# Tuning an antibody Fv against a phage head-tail adaptor

The target is a phage head-tail adaptor from Pseudoalteromonas.

Target sequence: MYRLRASQKRHRAKLFNEEKVQGKRGDSKKLVLLSTVKGLFIKKRGDKDSTDSLEVSTAQATFSCDYRANFESVVCIEVGGIRYNVSDVTNVDLANVKLMFDLERNL

Starting heavy (HC) and light (LC) chains, each numbered sequentially: VH: EVQLVESGGGLIQPGGSLRLSCSASEFSVQYNKMTWVRQAPGKGLEWVSIIYTKGDTYYADSVKGRFSISRDDSRNTLYLQMNSLRAEDTAVYYCARVRVPWRGDHSYGRLRIWGQGTMVTVSS VL: QSALTQPPSASGSPGQSVTISCTGTRSDVGDINYLSWYQQHPGKAPKLIISEVSKRQSGVPARFSGSKSGNRASLTVSGLQTEDEADYYCSSEGSDGYSQVFGTGTKVTVL

This is the structural model for those sequences.
């Protein structure tokens, strides 16, 4: 059961949920700021394991932060002014201590 | 690792009932959209049902009124209650987590995390 | 009868290109701009390989590509390998906004 150390939480991130907005021609959704937190942002690079397959058409990264229950529903994270879609979320060891977000965005 | 494991499949007579379970590892079913998809032997994939994080449920017309999707948040388990089973319900049943890329005003499901499936056979 | 129609089979020799079409034929298919492709090997669960028409998922080889024109999406495997022998399904959201529509499926055979 490993928490992120304070020294690892270097990056400020805006966490967004989506909210359904009623419209005349069907429902729409908007991003709603849920929280701003500090965590660990790691941009995926073309390391040796990644160079055995061609880079996909999206940039990939991870963001980790302390667990909060409603953060599992986060759909979008903004770090350094750049927005990423959340492709997957993990409650590490189902321990309610650390969340890890797999992130992607179009290039 | 994020995983889903289905159980509860088996052989049942037409008109019978069966409850499938889907246990989740490393994420909470409560805070994620979850879906059931089935595949008859030698046939294609067919969407069955979905449950939203706020508890809203939806069903394919072929199962509406007979099947019920639910979850037990304390056990971190998704369920599919299947009643009034018919021969055409014979299939492998998969659970999957729905993740949606943000694209403005709509969300569209991506099924990246699937279980291994559990076989349901409805036969006399 | 699925609202997304695929050819039942396609084949090619190793190194060749194979293209699979997926055509929306009914009004109950939602926005095809969000169409996905799934690969399924025998006895295995489907695996998402492409989302939003053309976005390869992490770990998917670059030889897989997707495109669309009108109500027709295409998956192309441009350097066919033996491990690509599998069933392939396109999928889109239903026009109801909550259902998932799967294509009829295509068996790809590597000769």
């Amino acid at each position: 059961m490993y928490r992120l150390r304070a020294s690892q939480k270097r990056h400020r991130a805006k966490l967004f949920n989506e909210e359904k907005v009623q419209g005349k021609r069907g429902d729409s959704k908007k991003l709603v700021l849920l929280s701003t937190v500090k965590g660990l942002f790691i941009k995926k690079r073309g390391d040796k394991d990644s160079t055995d397959s061609l880079e996909v058409s999206t940039a990939q990264a991870t963001f980790s932060c302390d667990y909060r229950a409603n953060f599992e529903s986060v759909v979008c994270i903004e770090v350094g002014g750049i927005r990423y879609n959340v492709s997957d979320v993990t409650n590490v060891d189902l321990a309610n201590v650390k969340l890890m977000f797999d992130l992607e965005r179009n290039l | 690792e994020v995983q889903l494991v289905e159980s509860g499949g088996g052989l049942i007579q037409p008109g019978g009932s069966l409850r499938l379970s889907c246990s989740a590892s490393e994420f909470s079913v409560q805070y994620n959209k979850m879906t059931w998809v089935r595949q008859a032997p030698g046939k294609g994939l067919e969407w069955v049902s979905i449950i939203y994080t706020k508890g809203d449920t939806y069903y394919a017309d072929s199962v509406k009124g007979r099947f019920s999707i639910s979850r037990d948040d304390s056990r971190n388990t998704l369920y599919l209650q299947m009643n009034s089973l018919r021969a055409e319900d014979t299939a492998v049943y998969y659970c999957a987590r729905v993740r949606v890329p943000w694209r403005g005003d709509h969300s569209y499901g991506r099924l990246r995390i699937w279980g291994q499936g559990t076989m349901v056979t409805v036969s006399s | 009868q699925s609202a997304l129609t695929q050819p039942p089979s396609a084949s090619g020799s190793p190194g060749q290109s194979v293209t699979i079409s997926c055509t929306g034929t009914r009004s109950d298919v939602g926005d095809i701009n969000y169409l996905s492709w799934y690969q399924q090997h025998p006895g295995k669960a489907p695996k998402l390989i492409i989302s939003e028409v053309s976005k390869r998922q992490s770990g998917v080889p670059a030889r897989f590509s997707g495109s669309k024109s009108g109500n027709r999406a295409s998956l192309t495997v441009s350097g066919l390998q033996t491990e690509d022998e599998a069933d392939y399904y396109c999928s889109s959201e239903g026009s109801d906004g909550y259902s998932q529509v799967f294509g009829t499926g295509t068996k790809v055979t590597v000769l």

Nothing here was measured: every structure and outcome is a computed prediction.

## 1. HC p.Tyr31Ser and LC p.Arg56Phe

HC Tyr31, in CDR-H1, rests against the target's helical Ala69 and Asn70, while LC Arg56 grazes target Glu55 and Val56. Computed binding goes down, and the model cannot settle on a complex. Serine probably leaves the helix uncovered, though either mutation could be responsible.

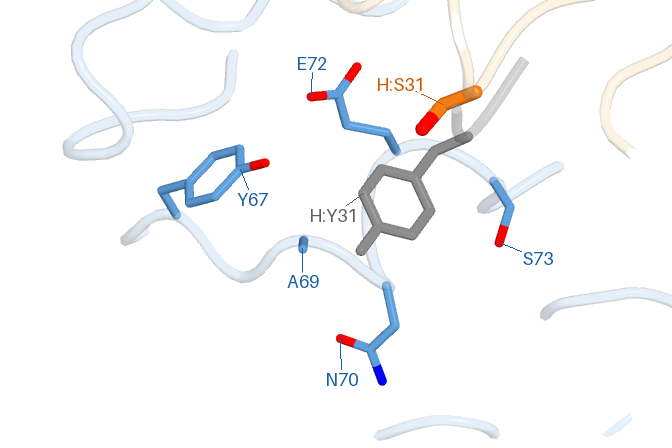
HC p.Tyr31Ser near target Ala69 and Asn70, with the old side chain gray, the new one orange and target residues blue. Throughout, dashed lines are the polar contacts of just the one model drawn; the text counts only contacts that most of the models share.

## 2. HC p.Arg99Gln and p.Trp102Phe

In CDR-H3, Arg99 hydrogen-bonds to the target backbone at Glu72 and Val74. HC Trp102 lies against target Glu18, Lys29, Lys30 and Leu31, its backbone bonding to Asn85. The predicted effect is strongly negative, with no reliable placement. Glutamine lacks arginine's reach and charge, and phenylalanine covers less surface than tryptophan, so both may contribute.

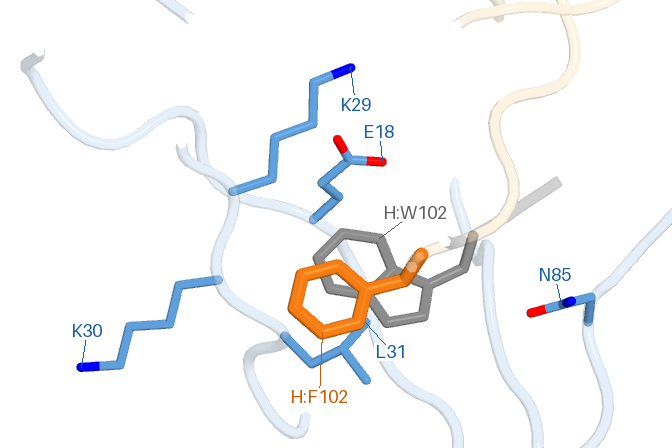
HC p.Trp102Phe with target Glu18, Lys29, Lys30, Leu31 and Asn85.

## 3. HC p.Gly109Tyr and p.Arg112Ala

Of these CDR-H3 residues, Gly109 has no lasting contact and Arg112 forms a salt bridge with target Asp88. The mutant is less likely to bind, by the model, and its position is uncertain. Losing the charge pair is a plausible cause.

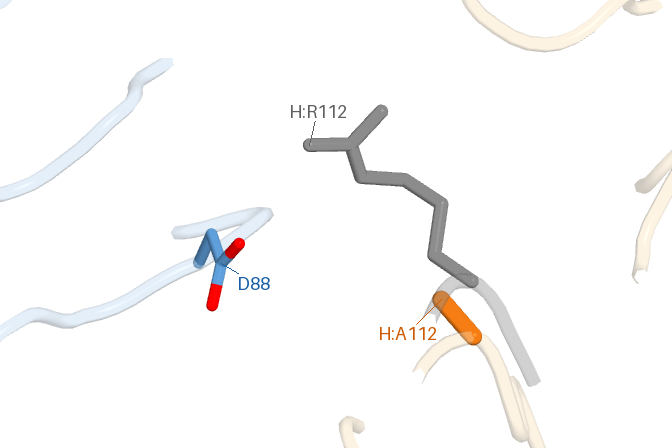
HC p.Arg112Ala beside target Asp88.

## 4. HC p.Pro101Leu and LC p.Glu93Asp

HC Pro101, in CDR-H3, only brushes target Asn85, and LC Glu93 makes no regular contact. The pair is predicted to be advantageous and becomes the current lead.

HC Leu101 now nestles against Asn85, while its neighbors Val100 and Trp102 gain target Glu18 and Cys76, respectively. Leucine's larger surface and freer backbone may seat the loop better. LC Asp93 stays out of contact, although an indirect contribution is possible.

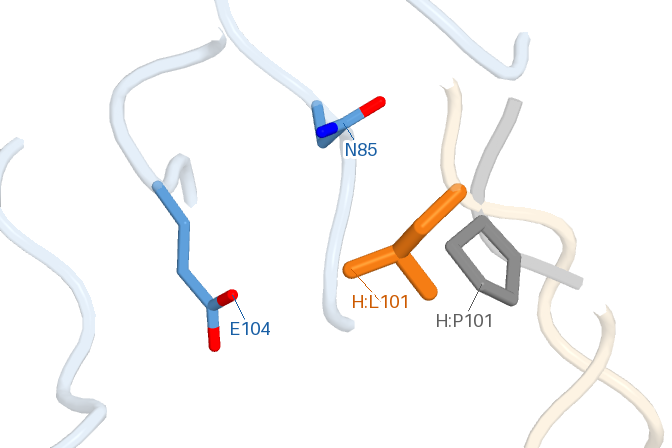
HC p.Pro101Leu near target Asn85 and Glu104.

## 5. HC p.Tyr58Val and p.Arg99Pro

HC Tyr58, in CDR-H2, skims target Lys20, Arg25 and Gly26. In the current lead, HC Arg99 bonds to the backbone of target Val74 and Val86. Computed binding falls sharply, leaving no dependable complex. Proline cannot donate those hydrogen bonds and, like glutamine earlier, removes a long, positive side chain.

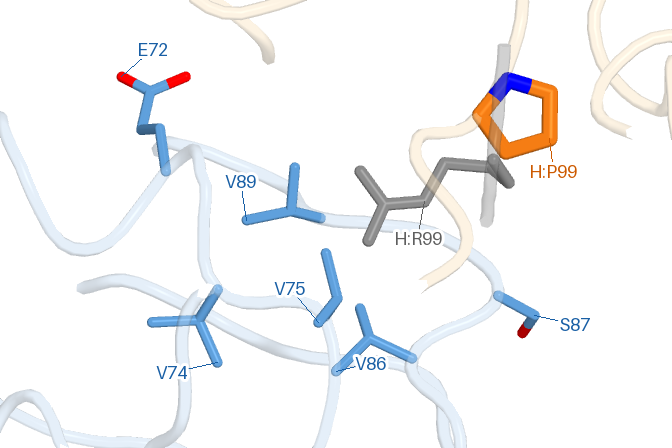
HC p.Arg99Pro among target Glu72, Val74 and Val86.

## 6. HC p.Arg97Ser and p.Gly104Phe

Both sit in CDR-H3: Arg97 pairs with target Asp88 and bonds to the Val89 backbone, while Gly104 uses its own backbone to bond to target Arg83. This is predicted to be very damaging, and the binder finds no clear position. Serine gives up the salt bridge, and phenylalanine may crowd a close backbone approach.

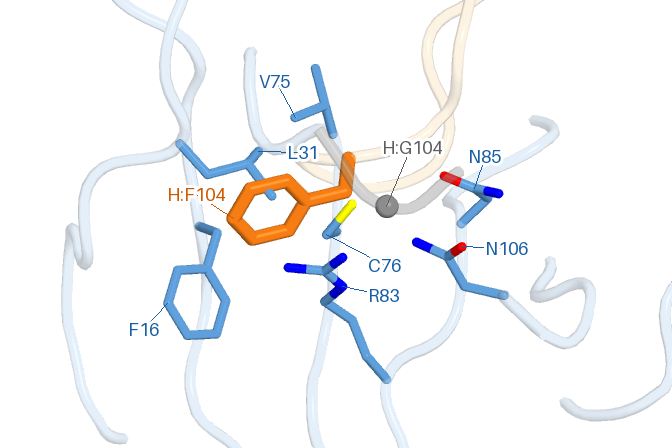
HC p.Gly104Phe laid onto the earlier design's pose, near target Arg83 and Asn85.

## 7. HC p.Tyr31Phe and p.Trp102Thr

HC Tyr31 now covers target Ala69, Asn70 and Glu72, with a backbone bond to Ser73. HC Trp102 spans target Glu18, Lys29, Lys30, Leu31 and Cys76. By the model, binding is far less likely, and no trustworthy arrangement emerges. Phenylalanine removes only a hydroxyl, so the loss of tryptophan's broad ring is the stronger suspect.

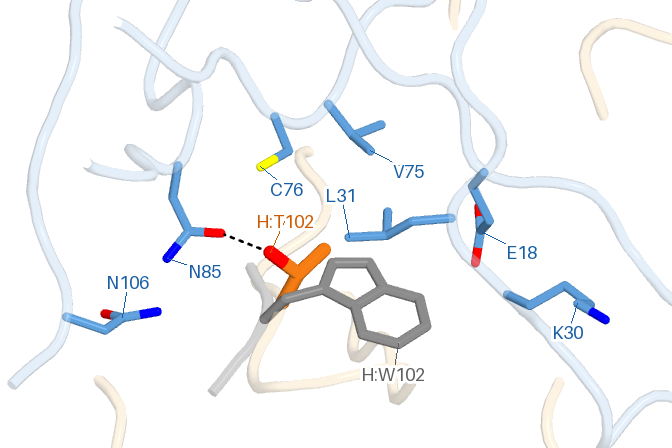
HC p.Trp102Thr with target Glu18, Lys30, Leu31 and Cys76.

## 8. HC p.Arg97Phe and p.Ser107Asp

HC Arg97 holds target Asp88 and Val89, while HC Ser107, further along CDR-H3, lightly touches target Lys29. The predicted effect is strongly negative, with the complex unresolved. Neither a small nor an aromatic residue at HC 97 has fared well, suggesting that charge matters, although each came with another mutation.

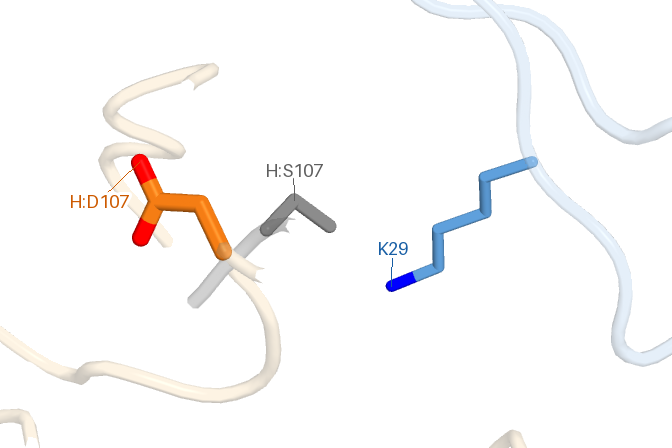
HC p.Ser107Asp beside target Lys29.

## 9. HC p.Tyr31Lys and p.Lys33Tyr

HC Tyr31 lies on the target helix around Asn70. HC Lys33 forms a salt bridge with target Glu18 but sits near the like-charged Lys29. Computed binding drops steeply, and the model offers no firm placement. Lysine may be a poor substitute for a flat ring on the helix, and tyrosine may be too bulky at HC 33.

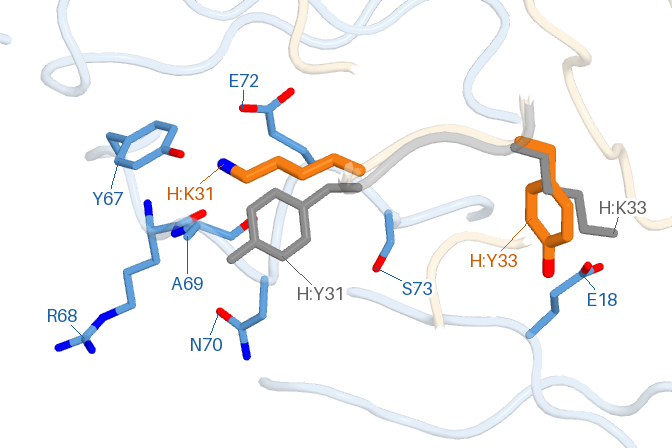
HC p.Tyr31Lys and p.Lys33Tyr laid onto the earlier design's pose, near target Glu18, Ala69, Asn70 and Glu72.

## 10. HC p.Lys33His and LC p.Lys55Tyr

HC Lys33 sits between target Glu18 and Lys29, and LC Lys55, in CDR-L2, just reaches target Ser57. The pair is predicted to be tolerated, with about the same result, so the current lead stays.

HC His33 keeps only a faint contact with Glu18, LC Tyr55 leans on target Asn106, and LC Gly97 loses its backbone bond to Lys29. New packing and reduced repulsion may offset the lost bonds.

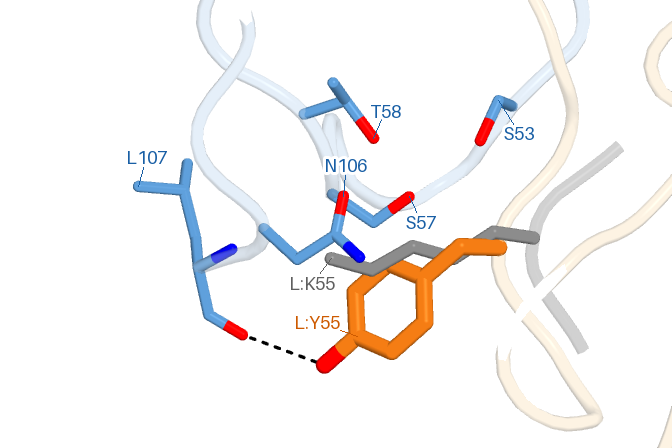
LC p.Lys55Tyr near target Ser57 and Asn106.

## 11. HC p.Ser28Thr and p.Gly109Tyr

HC Ser28, in CDR-H1, hydrogen-bonds to target Glu72 through both backbone and side chain, while HC Gly109 has no stable partner. Computed binding goes up, making this the current lead.

HC Thr28 retains a hydroxyl and the same bonds, and HC Tyr109 grazes target Glu18 and Lys29. HC Tyr58 gains a hydrogen bond to target Asp27, and HC Lys33 no longer crowds Lys29, though HC Tyr31 loses its bond to Ser73. The gain may come from this resettling. Since Tyr109 is acceptable here, p.Arg112Ala looks the likelier problem in mutant 3.

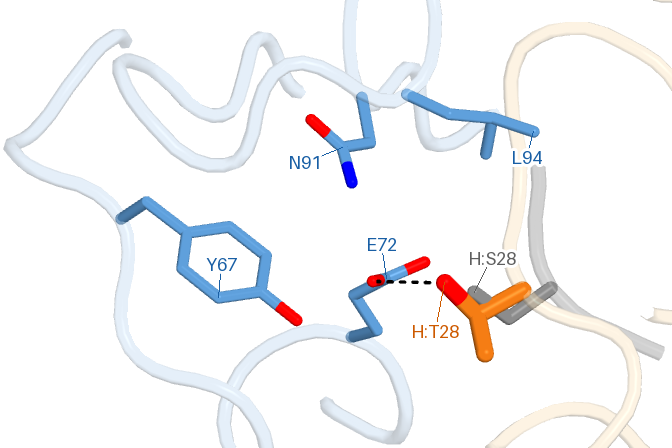
HC p.Ser28Thr near target Tyr67 and Glu72.

## 12. HC p.Lys33Gln and LC p.Tyr98Asp

HC Lys33 still pairs with target Glu18, and LC Tyr98, in CDR-L3, has only a glancing contact with target Asp27. The predicted effect is positive, and this mutant takes over as the current lead.

HC Gln33 hydrogen-bonds to Glu18, and LC Asp98 forms a salt bridge with target Lys20. In CDR-H2, Lys54 and Tyr58 gain packing on target Glu19 and Lys20, while HC Glu26 shifts from target Thr90 and Asn91 to Leu94. Both mutations make the binder less positive, which probably suits this lysine-rich patch.

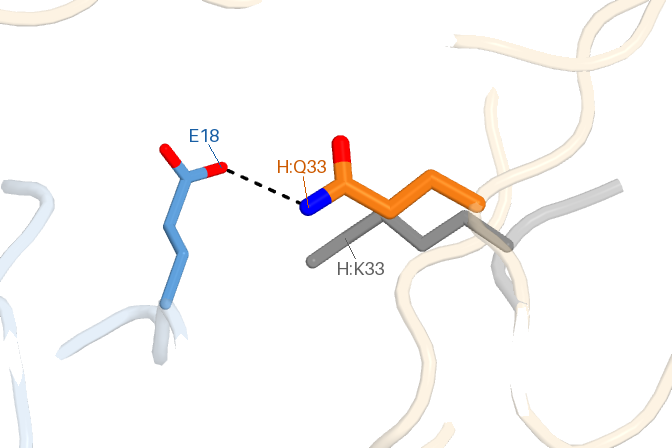
HC p.Lys33Gln beside target Glu18.

## 13. HC p.Val100Leu and LC p.Ser54Arg

HC Val100 fits against target Glu18 and Val75, whereas LC Ser54, in CDR-L2, has no consistent contact. The mutant is much less likely to bind, by the model.

HC Leu100 keeps the same partners and LC Arg54 reaches target Val56, but HC Tyr58 leaves Lys20 and HC Glu26 slides back toward Thr90. The larger side chains may nudge the binder out of place; the local contacts alone do not explain the drop.

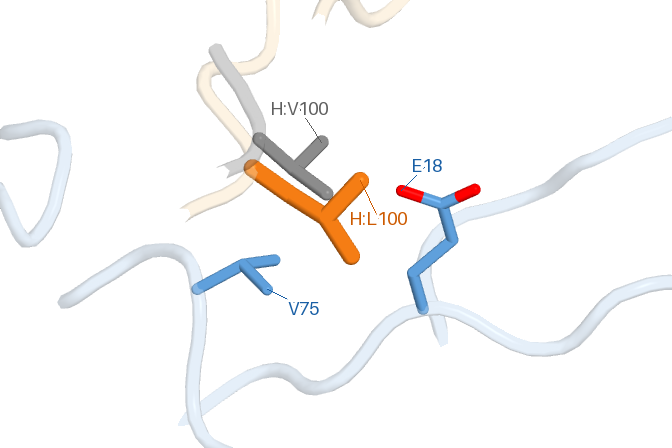
HC p.Val100Leu with target Glu18 and Val75.

## 14. HC p.Thr53Ile and LC p.Asp98Arg

HC Thr53, in CDR-H2, brushes target Glu18 and Ser73, and LC Asp98 pairs with target Lys20. The combination is predicted to be highly damaging.

LC Arg98 switches to a salt bridge with target Asp27. HC Ile53 presses on Ser73, while HC Tyr31 loses that contact and HC Gln33 loses its bond to Glu18. Salt bridges appear not to be interchangeable here, perhaps because arginine brings positive charge near Lys20 and Lys29. Isoleucine may share the blame.

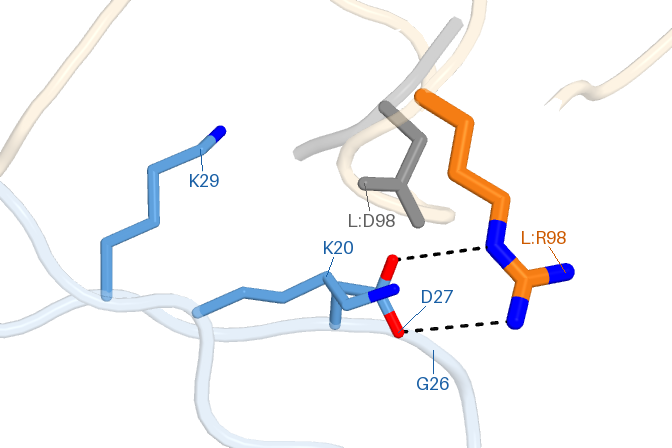
LC p.Asp98Arg among target Lys20, Asp27 and Lys29.

## 15. HC p.Ser107Gly and LC p.Glu52Asn

HC Ser107 now hydrogen-bonds to target Glu18, and LC Glu52, in CDR-L2, makes no persistent contact. Computed binding goes down substantially.

HC Gly107 merely grazes target Lys29, LC Asn52 just reaches target Asn106, and HC Lys54 loses its packing on Glu19. Glycine removes the hydroxyl and may loosen the loop. Aspartate, tried earlier, would also make a poor partner for Glu18.

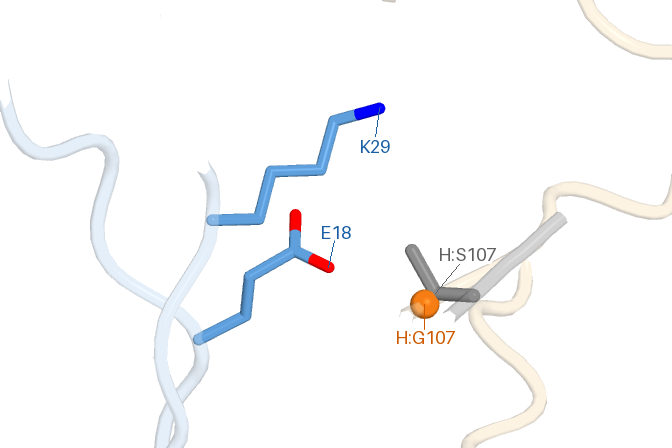
HC p.Ser107Gly near target Glu18 and Lys29.

## The final design

Mutant 12 is the best overall, with a confidently modelled interface and far better predicted binding than the start. It carries HC p.Ser28Thr, p.Lys33Gln, p.Pro101Leu and p.Gly109Tyr, plus LC p.Glu93Asp and p.Tyr98Asp.

Final sequences: VH: EVQLVESGGGLIQPGGSLRLSCSASEFTVQYNQMTWVRQAPGKGLEWVSIIYTKGDTYYADSVKGRFSISRDDSRNTLYLQMNSLRAEDTAVYYCARVRVLWRGDHSYYRLRIWGQGTMVTVSS VL: QSALTQPPSASGSPGQSVTISCTGTRSDVGDINYLSWYQQHPGKAPKLIISEVSKRQSGVPARFSGSKSGNRASLTVSGLQTEDEADYYCSSDGSDGDSQVFGTGTKVTVL

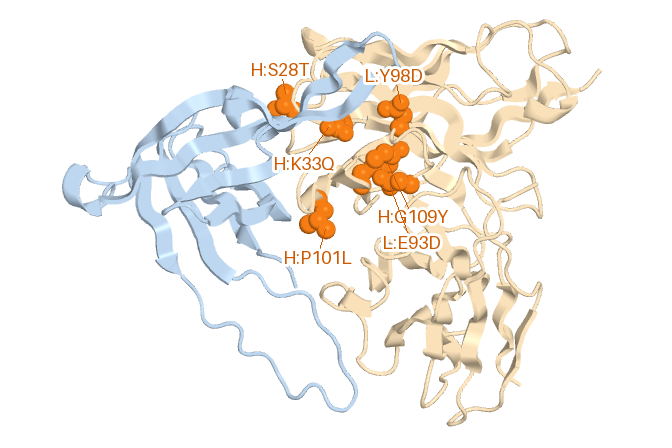
The final complex, with the target pale blue, the binder pale orange and side chains that differ from the start as orange spheres.

## What this target wants

Mutations came in pairs, so individual preferences are inferences. The predictions favor a CDR-H3 that packs across the target's strands: tryptophan at HC 102 against Lys29, Lys30, Leu31 and Cys76, valine at HC 100 on Val75, leucine at HC 101 on Asn85, and glycine at HC 104 by Arg83. They also favor keeping the arginines at HC 97, 99 and 112. Each pairs with target Asp88 at some stage, with Arg99 doing so in the final design.

Around this core, target Glu18 suits neutral hydrogen-bond donors, such as HC Gln33 and Ser107, and target Lys20 suits an acid at LC 98. The target helix favors a small hydroxyl residue at HC 28 for Glu72 and tyrosine at HC 31.

The predictions argue against shrinking HC Trp102, removing those arginines, adding bulk at HC 100 or 104, and placing a positive charge at LC 98.